# Side-chain changes in a nanobody modelled against a cold shock domain-containing protein

The target was a cold shock domain-containing protein from Cryomorphaceae.

Target sequence: MSADKELRKGKVKFYIDEKLFGFLNDLETDREIYIPVAGLIDEIRKNDIVSYREVDGTNGPEAIDVKITKL

Starting nanobody (VHH), numbered sequentially along the chain: QVQLVESGGGLVRTGGSLRLSCAASGSTSGLAAFKWYRQAPGLQREWIATILSTGRTFYASSVEGRFTGSRENEETVYLYLNNLEPEDTAVYYCEVYDRRDDRWYWGQGTQVTVSS

Computed backbone of the complex, before any changes:
């Protein structure tokens, strides 16, 4: 397991099934983070609270290991 | 611990079909999403499908309409490969996320070879 991956929490801004992507806002920093379909562990919808890890993707930062969680 | 074993690969002619299986064993009560990847010689590993614990599936555009993923139960998924082309030749891997230990587990892969 990579030591450079911090588990963070975010709120799903939107996720568009037919386009295979969405965005979340990080709950601490309010940064907007891209969610590719390959990053999903759970099905997500607008306003879901998720945990995720940020990685460098091809076109900037993106969320992986995106899971439904509680706050 | 979780062990994954892929199976069902083989040699098939262009236009043919195969069914790949991915079976988890061991401590499987926390399993969540399964993913299918493939890697052809000299190329980067390519994500091709995700199968969520609910059975909902997503596909890369390169395989949409030709491949179908399904989930038999918490421990087993399939990938049904139809209308195979030589470009689909690759080692096919599955991986599964285990919520209980926050880890991904990989299988050893199964070879799919599509001849013209």
């Amino acid at each position: 397991m990579s030591a450079d991956k911090e588990l963070r929490k975010g709120k799903v801004k939107f996720y568009i099934d037919e386009k295979l992507f969405g965005f979340l806002n990080d709950l601490e920093t309010d940064r907007e983070i891209y969610i590719p379909v390959a990053g999903l562990i759970d099905e997500i919808r607008k306003n879901d609270i998720v945990s995720y890890r940020e990685v460098d993707g091809t076109n900037g930062p993106e969320a992986i290991d995106v899971k439904i969680t509680k706050l | 611990q979780v062990q994954l074993v892929e199976s069902g690969g083989g040699l098939v002619r262009t236009g043919g079909s195969l069914r790949l299986s991915c079976a988890a064993s061991g401590s499987t009560s926390g399993l969540a999403a399964f993913k299918w990847y493939r890697q052809a010689p000299g190329l980067q590993r390519e994500w091709i499908a995700t199968i969520l614990s609910t059975g909902r599936t997503f596909y890369a555009s390169s395989v949409e309409g030709r491949f179908t993923g399904s989930r038999e139960n918490e421990e087993t998924v399939y990938l049904y490969l139809n209308n195979l082309e030589p470009e689909d030749t690759a080692v096919y891997y599955c991986e599964v996320y285990d919520r209980r230990d926050d880890r991904w587990y990989w299988g050893q892969g199964t070879q799919v070879t599509v001849s013209s």

All structures and binding outcomes described here were computed rather than measured.

## T50I

The first step replaced Thr50, in CDR2 of the binder, with isoleucine. The threonine had only grazed Leu40, a loop residue of the target. For variant T50I, predicted affinity increased relative to the starting design, which served as the initial baseline.

Ile50 rested against target Leu40, and binder Phe58 gained a contact with target Asp17. Isoleucine keeps the branched shape of threonine but is slightly larger and wholly nonpolar, which probably made it a better partner for a leucine. The change was carried forward.

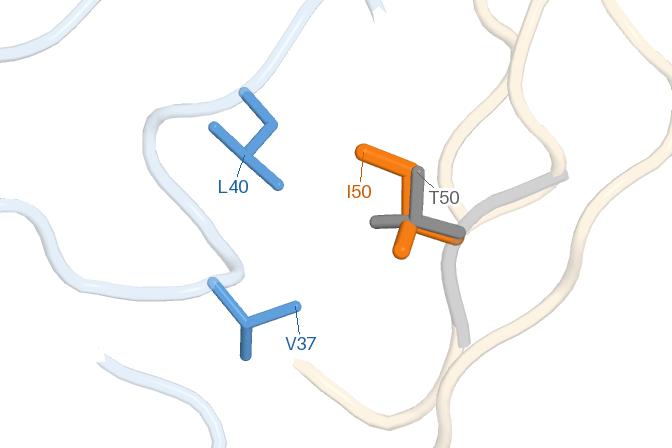
The T50I change beside target Val37 and Leu40, with the old side chain in gray, the new one in orange and target residues in blue. Dashes in these pictures mark polar contacts in a single prediction; the text goes by what most predictions agree on, which may be fewer bonds.

## L52F

Binder Leu52, also in CDR2, lay along Ile41, Asp42 and Glu43 of the same target loop. When introduced into the baseline, L52F greatly improved predicted binding.

Phe52 kept those contacts and extended to target Leu40. Elsewhere, binder Lys35 gained a hydrogen bond to the Leu40 backbone, and binder Trp47 reached target Leu20. The flat ring plausibly covered more of the loop than leucine could, including the nonpolar portions of its acidic residues. T50I/L52F became the baseline.

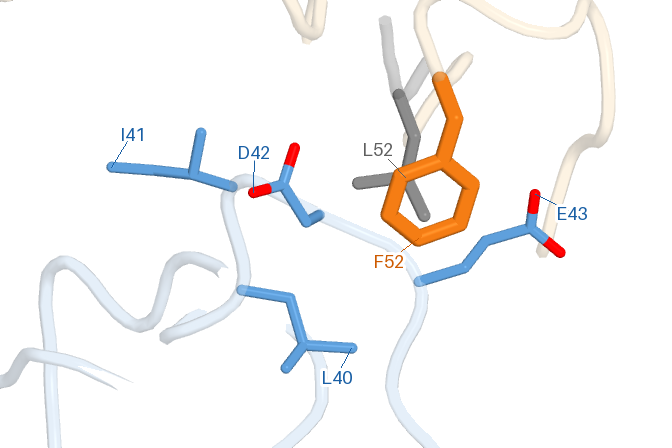
The L52F change with target Leu40, Ile41, Asp42 and Glu43.

## I50F

This step exchanged binder Ile50, which leaned on target Leu40, for phenylalanine. The I50F substitution sharply reduced predicted affinity for the target.

The ring touched both Val37 and Leu40 of the target, but binder Lys35 lost its hydrogen bond to the Leu40 backbone, and binder Trp47 parted from target Ala38. The site appeared too confined for an aromatic group, which may have made its extra contact at the expense of its neighbours. Ile50 was retained.

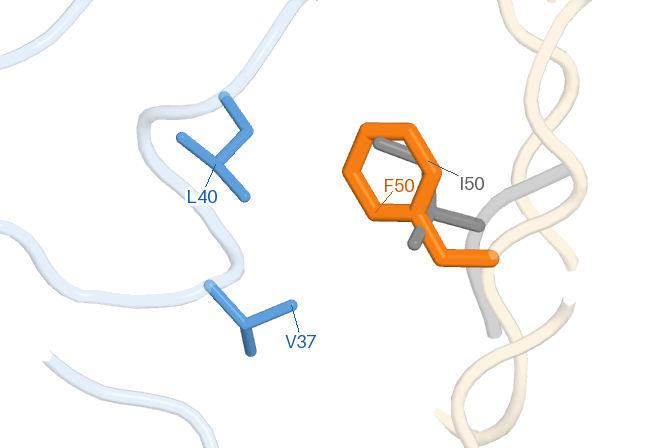
The I50F change near target Val37 and Leu40.

## A33R

Binder Ala33, in CDR1, presented its methyl group to target Ile41 and was changed to arginine. Much weaker binding was computed for A33R.

Arg33 contacted target Leu40 and Ile41 and formed hydrogen bonds to the backbone of Ala38 and Leu40. Binder Lys35, however, lost its own bonds to those same residues, and binder Ile50 shifted from Leu40 to target Val37 and Ala38. The long, charged side chain seemed to compete with Lys35 and to crowd a position suited to something compact. The change was discarded.

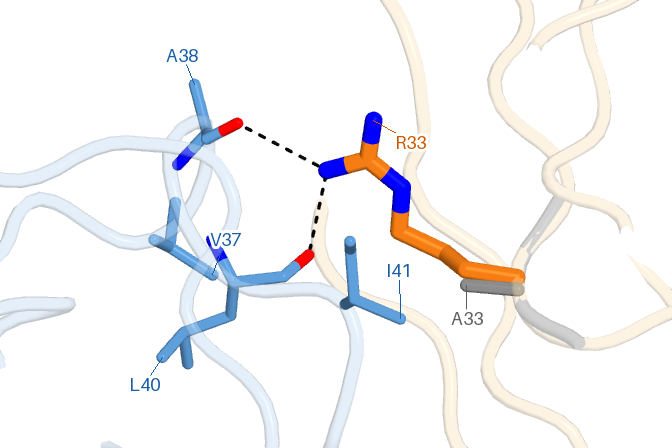
The A33R change with target Val37, Ala38, Leu40 and Ile41.

## F52Y

The next change added a hydroxyl group to binder Phe52, whose ring spanned the target loop from Leu40 to Glu43. Placed in the baseline, F52Y shifted predicted binding unfavourably.

Tyr52 touched only Asp42 and Glu43. Binder Ile50 moved from target Leu40 to Val37, while binder Ala33 and Trp47 lost their contacts with target Ile41 and Ala38, respectively. The hydroxyl probably lengthened the ring too much, or was too polar for the hydrophobic end of the loop. Phe52 stayed.

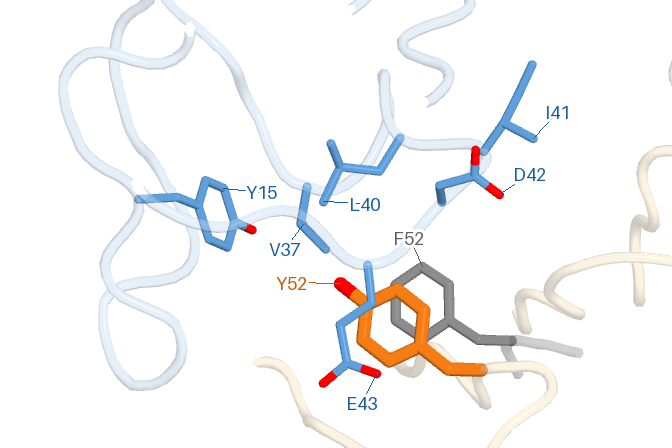
The F52Y change with target Tyr15, Val37 and the stretch from Leu40 to Glu43.

## R56F

Binder Arg56, in CDR2, formed salt bridges with target Asp17 and Glu43 and also lay against the latter. For variant R56F, predicted affinity fell far below that of the baseline.

Phe56 still touched Glu43, but the salt bridges were gone, and a new contact between binder Phe58 and target Tyr15 did not compensate. A nonpolar ring offers carboxylates neither a countercharge nor a hydrogen bond, which likely explained the loss. The arginine was kept.

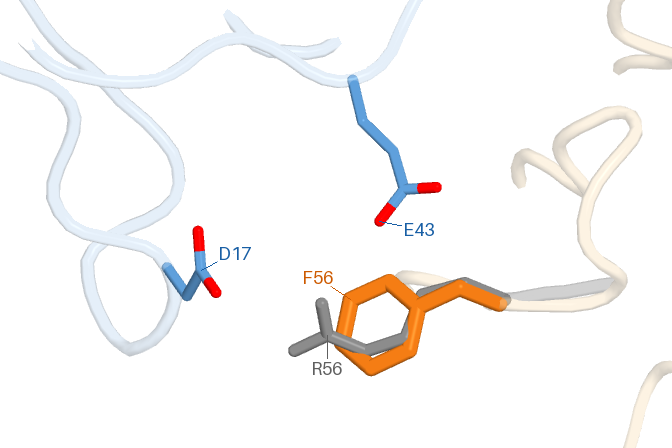
The R56F change beside target Asp17 and Glu43.

## I50G

Here the side chain of binder Ile50, the partner of target Leu40, was removed altogether. When introduced into this binder, I50G severely impaired modelled binding.

Gly50 made no lasting contact with the target. Binder Trp47 and Phe58 both lost target Leu20, and Phe58 also lost target Asp17. Glycine presumably left a gap and loosened the surrounding aromatic residues. With threonine and phenylalanine also faring worse than isoleucine, the position appeared to favour a medium-sized aliphatic group, and Ile50 remained.

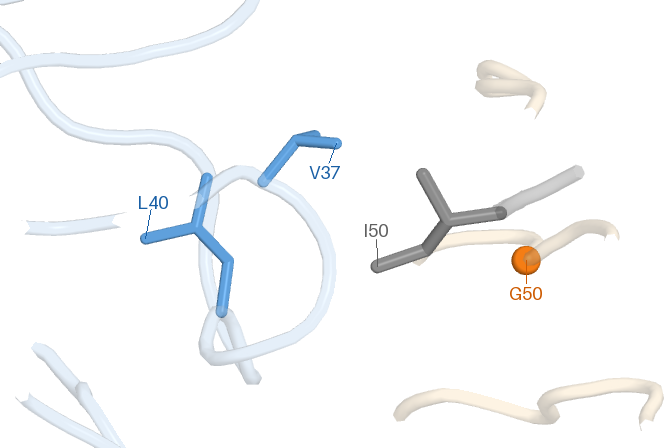
The I50G change near target Val37 and Leu40.

## Y97F

Binder Tyr97, in CDR3, lay against target Ile41 and Lys67, and this step removed its hydroxyl group. The Y97F substitution was essentially neutral with respect to predicted affinity.

Phe97 preserved the contacts with both residues. The tyrosine had formed a hydrogen bond to Lys67 in the starting model, but the result suggested that the ring mattered more than its hydroxyl. The baseline was left unchanged.

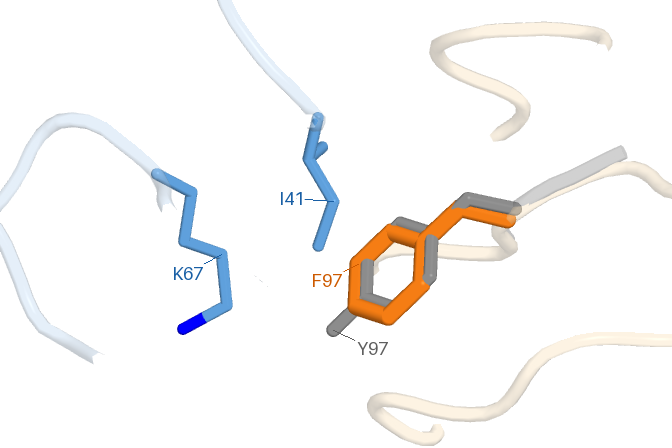
The Y97F change with target Ile41 and Lys67.

## K35L

Binder Lys35, in CDR1, donated hydrogen bonds to the target backbone at Ala38 and Leu40, where a short helical segment gives way to a loop. It was replaced with leucine. Far weaker binding was computed for K35L.

The variant could not be placed on the target with confidence, so its contacts could not be interpreted. Leucine cannot donate side-chain hydrogen bonds to backbone carbonyls, and the lysine may therefore have been an anchor that fixed the orientation of the binder. Lys35 was retained.

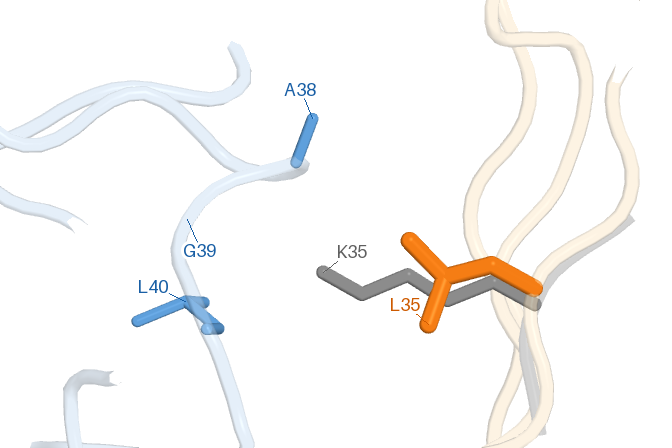
The K35L change with target Ala38, Gly39 and Leu40.

## D102Q

In the baseline, Asp102 of the binder's CDR3 formed a salt bridge with target Lys67. Substituting a neutral amide through D102Q left predicted binding about where it was.

Gln102 had no persistent partner on the target. The salt bridge thus appeared dispensable, perhaps because exposed ion pairs gain little over contact with water. Consistent with a loose pairing, Asp102 had engaged a different target residue, Arg53, in the starting model. The change was not adopted.

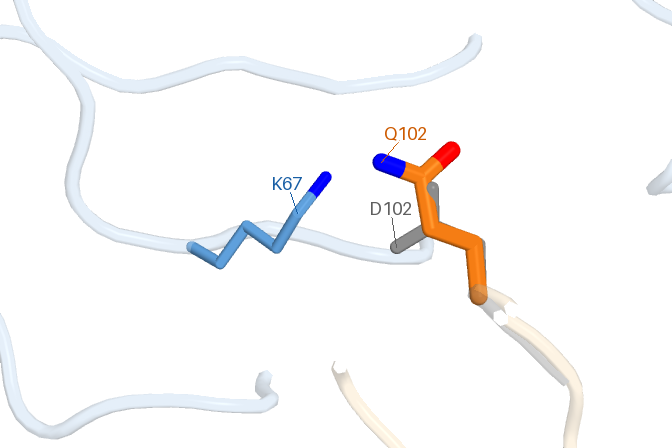
The D102Q change near target Lys67.

## R56T

Binder Arg56, which bridged target Asp17 and Glu43, was next changed to a small polar residue. For variant R56T, predicted affinity decreased relative to the baseline.

Thr56 touched Glu43 and formed a hydrogen bond with it, but did not reach Asp17. That bond may explain why the penalty was milder than with phenylalanine, although a short, neutral side chain apparently could not replace a long cation serving both carboxylates. Arg56 stayed in place.

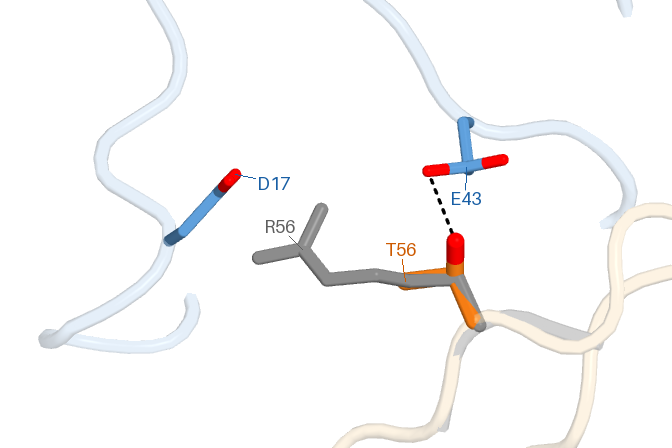
The R56T change beside target Asp17 and Glu43.

## F52W

This step enlarged binder Phe52, which covered target Leu40 through Glu43, to tryptophan. When introduced into the baseline, F52W strongly impaired predicted binding.

Trp52 touched the same target residues, but the neighbouring binder residues suffered: Ala33 lost target Ile41, Ile50 lost target Leu40, and Thr54 lost a hydrogen bond to target Glu43. The bulkier indole probably held the loop away from them. Phenylalanine, which had outperformed leucine, tyrosine and tryptophan, seemed to match the available space and was kept.

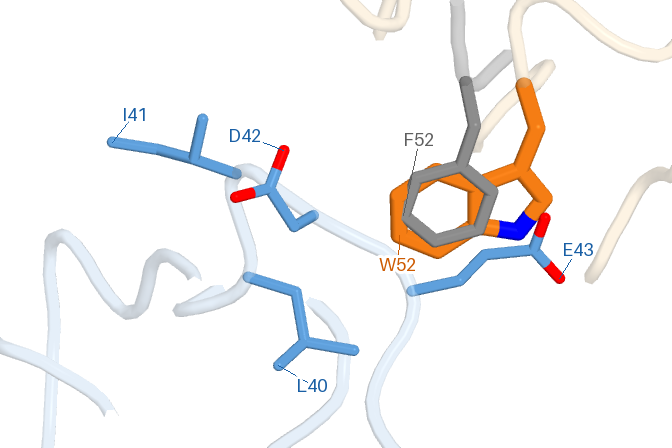
The F52W change with target Leu40, Ile41, Asp42 and Glu43.

## T54S

Binder Thr54, in CDR2, was hydrogen-bonded to target Glu43, and the change to serine removed its methyl group. The T54S substitution had no appreciable effect on predicted affinity.

Ser54 made the same hydrogen bond, which implied that the methyl group contributed little. The baseline kept its threonine.

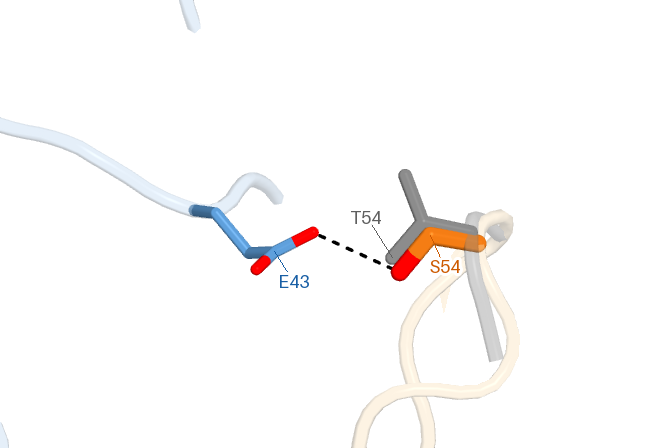
The T54S change beside target Glu43.

## F58E

Binder Phe58, in CDR2, rested on a target surface formed by Asp17, Leu20 and Val37, and was replaced with glutamate. Weaker binding was computed for F58E.

Glu58 retained only the contact with Leu20. The change removed a broad nonpolar face and placed a negative charge near Asp17, and either effect could have accounted for the decline. It was not carried forward.

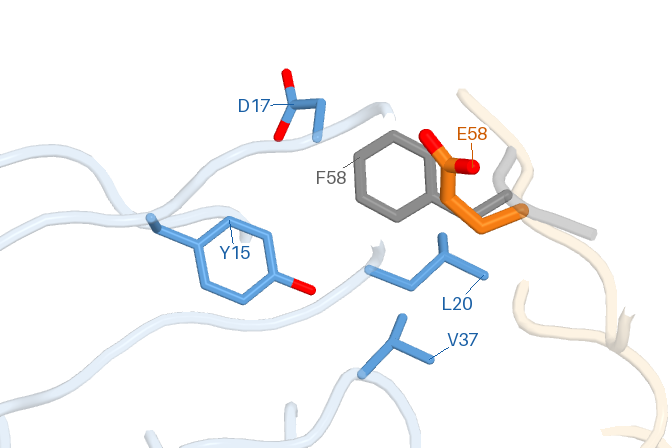
The F58E change with target Tyr15, Asp17, Leu20 and Val37.

## Y59G

The adjacent binder residue, Tyr59, made only glancing contact with target Leu20. Placed in the baseline, Y59G left predicted binding essentially unaltered.

Gly59 was similarly marginal to the interface. Since the whole side chain could be removed, it probably contributed little to recognition, although this said nothing about its role in the stability of the nanobody. Tyr59 remained.

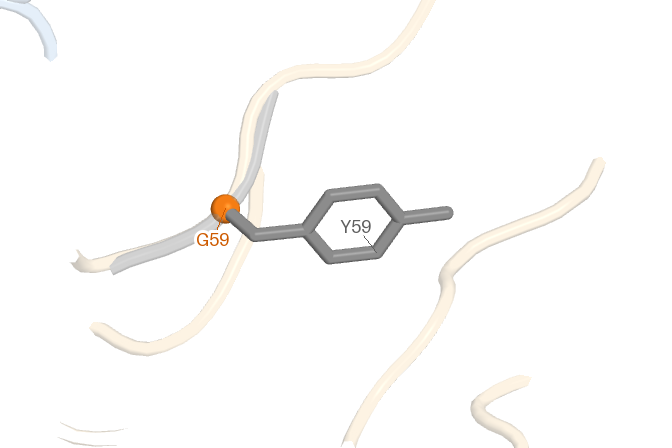
The Y59G change, with no target residue close enough to be drawn.

## T54R

Binder Thr54, the hydrogen-bond partner of target Glu43, was now changed to arginine. For variant T54R, predicted affinity roughly matched that of the baseline.

Arg54 only brushed Glu43 and formed no salt bridge, while binder Trp47 lost its contact with target Leu20. Placing a positive charge near an acid was thus not enough to bring a gain. Together with the serine result, this suggested a tolerant position whose hydrogen bond was not essential. The change was set aside.

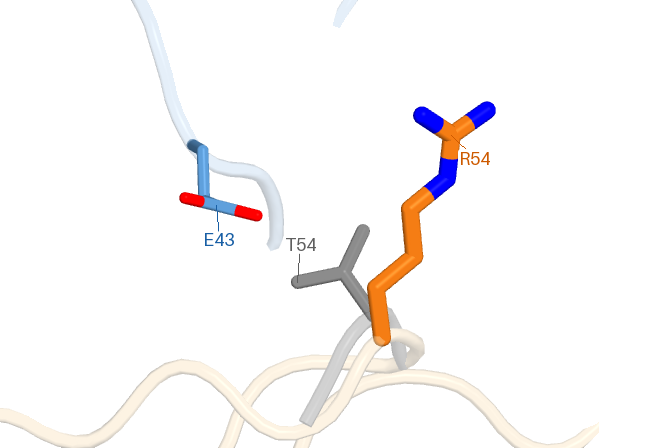
The T54R change near target Glu43.

## R56W

Tryptophan was substituted for binder Arg56, the salt-bridge partner of target Asp17 and Glu43. When introduced into this binder, R56W greatly impaired predicted binding.

No reliable arrangement of the complex emerged, so the explanation rested on chemistry alone. Like phenylalanine and threonine, tryptophan lacks the positive charge that suited this acidic site, and its bulk may have added to the cost. Arg56 was retained.

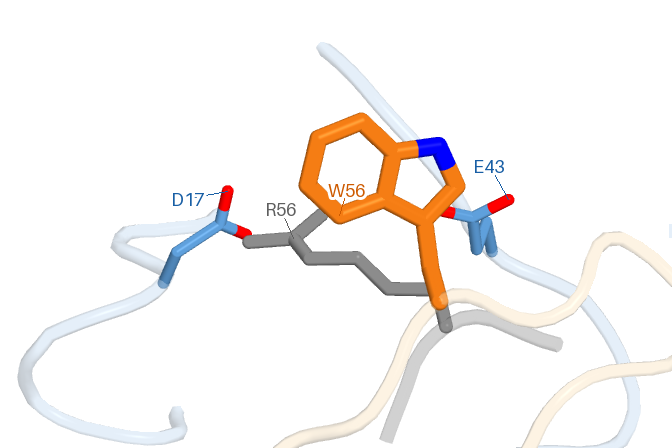
The R56W change beside target Asp17 and Glu43.

## A33P

Binder Ala33, in contact with target Ile41, was changed to proline. The A33P substitution enhanced predicted affinity for the target.

Pro33 also sat against Ile41, while binder Ile50 lost its contact with target Leu40 and binder Phe52 lost its contact with Ile41. The contacts therefore did not explain the gain. Proline is compact and nonpolar, unlike the arginine tried earlier, and it may have stiffened CDR1 in a suitable conformation. The change was carried forward.

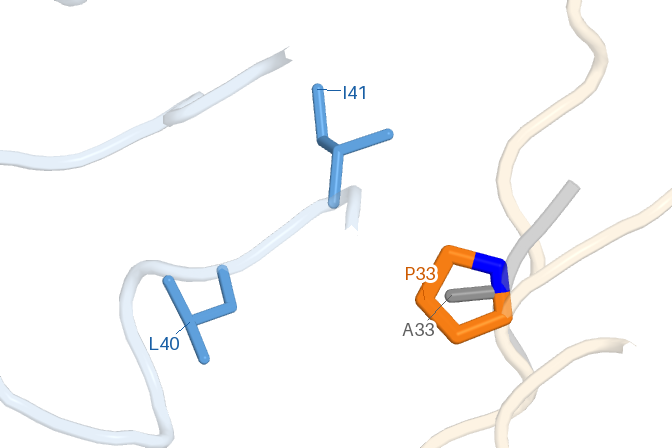
The A33P change with target Leu40 and Ile41.

## The resulting design and the preferences of the target

The best design was A33P/T50I/L52F. Its predicted binding was far better than that of the starting nanobody, and its interface was modelled with confidence.

Final sequence: QVQLVESGGGLVRTGGSLRLSCAASGSTSGLAPFKWYRQAPGLQREWIAIIFSTGRTFYASSVEGRFTGSRENEETVYLYLNNLEPEDTAVYYCEVYDRRDDRWYWGQGTQVTVSS

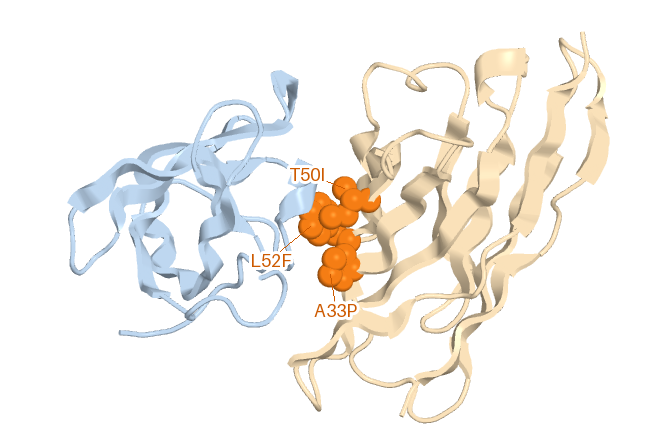
The whole final complex, with the target in pale blue, the binder in pale orange and the side chains that differ from the start as orange spheres.

The predictions favoured a binder that fitted the target segment from Val37 to Glu43 with nonpolar side chains of closely matched size. These were phenylalanine at position 52, a compact residue at 33, preferably proline, and isoleucine at 50, although the last had no steady direct contact in the final model. They also favoured two positive side chains in the binder: Lys35, bonded to the target backbone at Ala38, and Arg56, paired with target Asp17 and Glu43. Aromatic rings at binder positions 58 and 97 appeared to suit the surfaces around target Leu20 and Ile41, respectively.

Binder positions 54, 59 and 102 tolerated the changes tried, as did position 97 when only its hydroxyl was removed. Binder Trp47, Arg99 and Trp104 also contacted the target, but were never varied. The predictions argued against excess bulk at binder positions 33, 50 and 52, a hydroxyl on the ring at 52, glycine at 50, a negative charge at 58, and uncharged replacements for Lys35 or Arg56.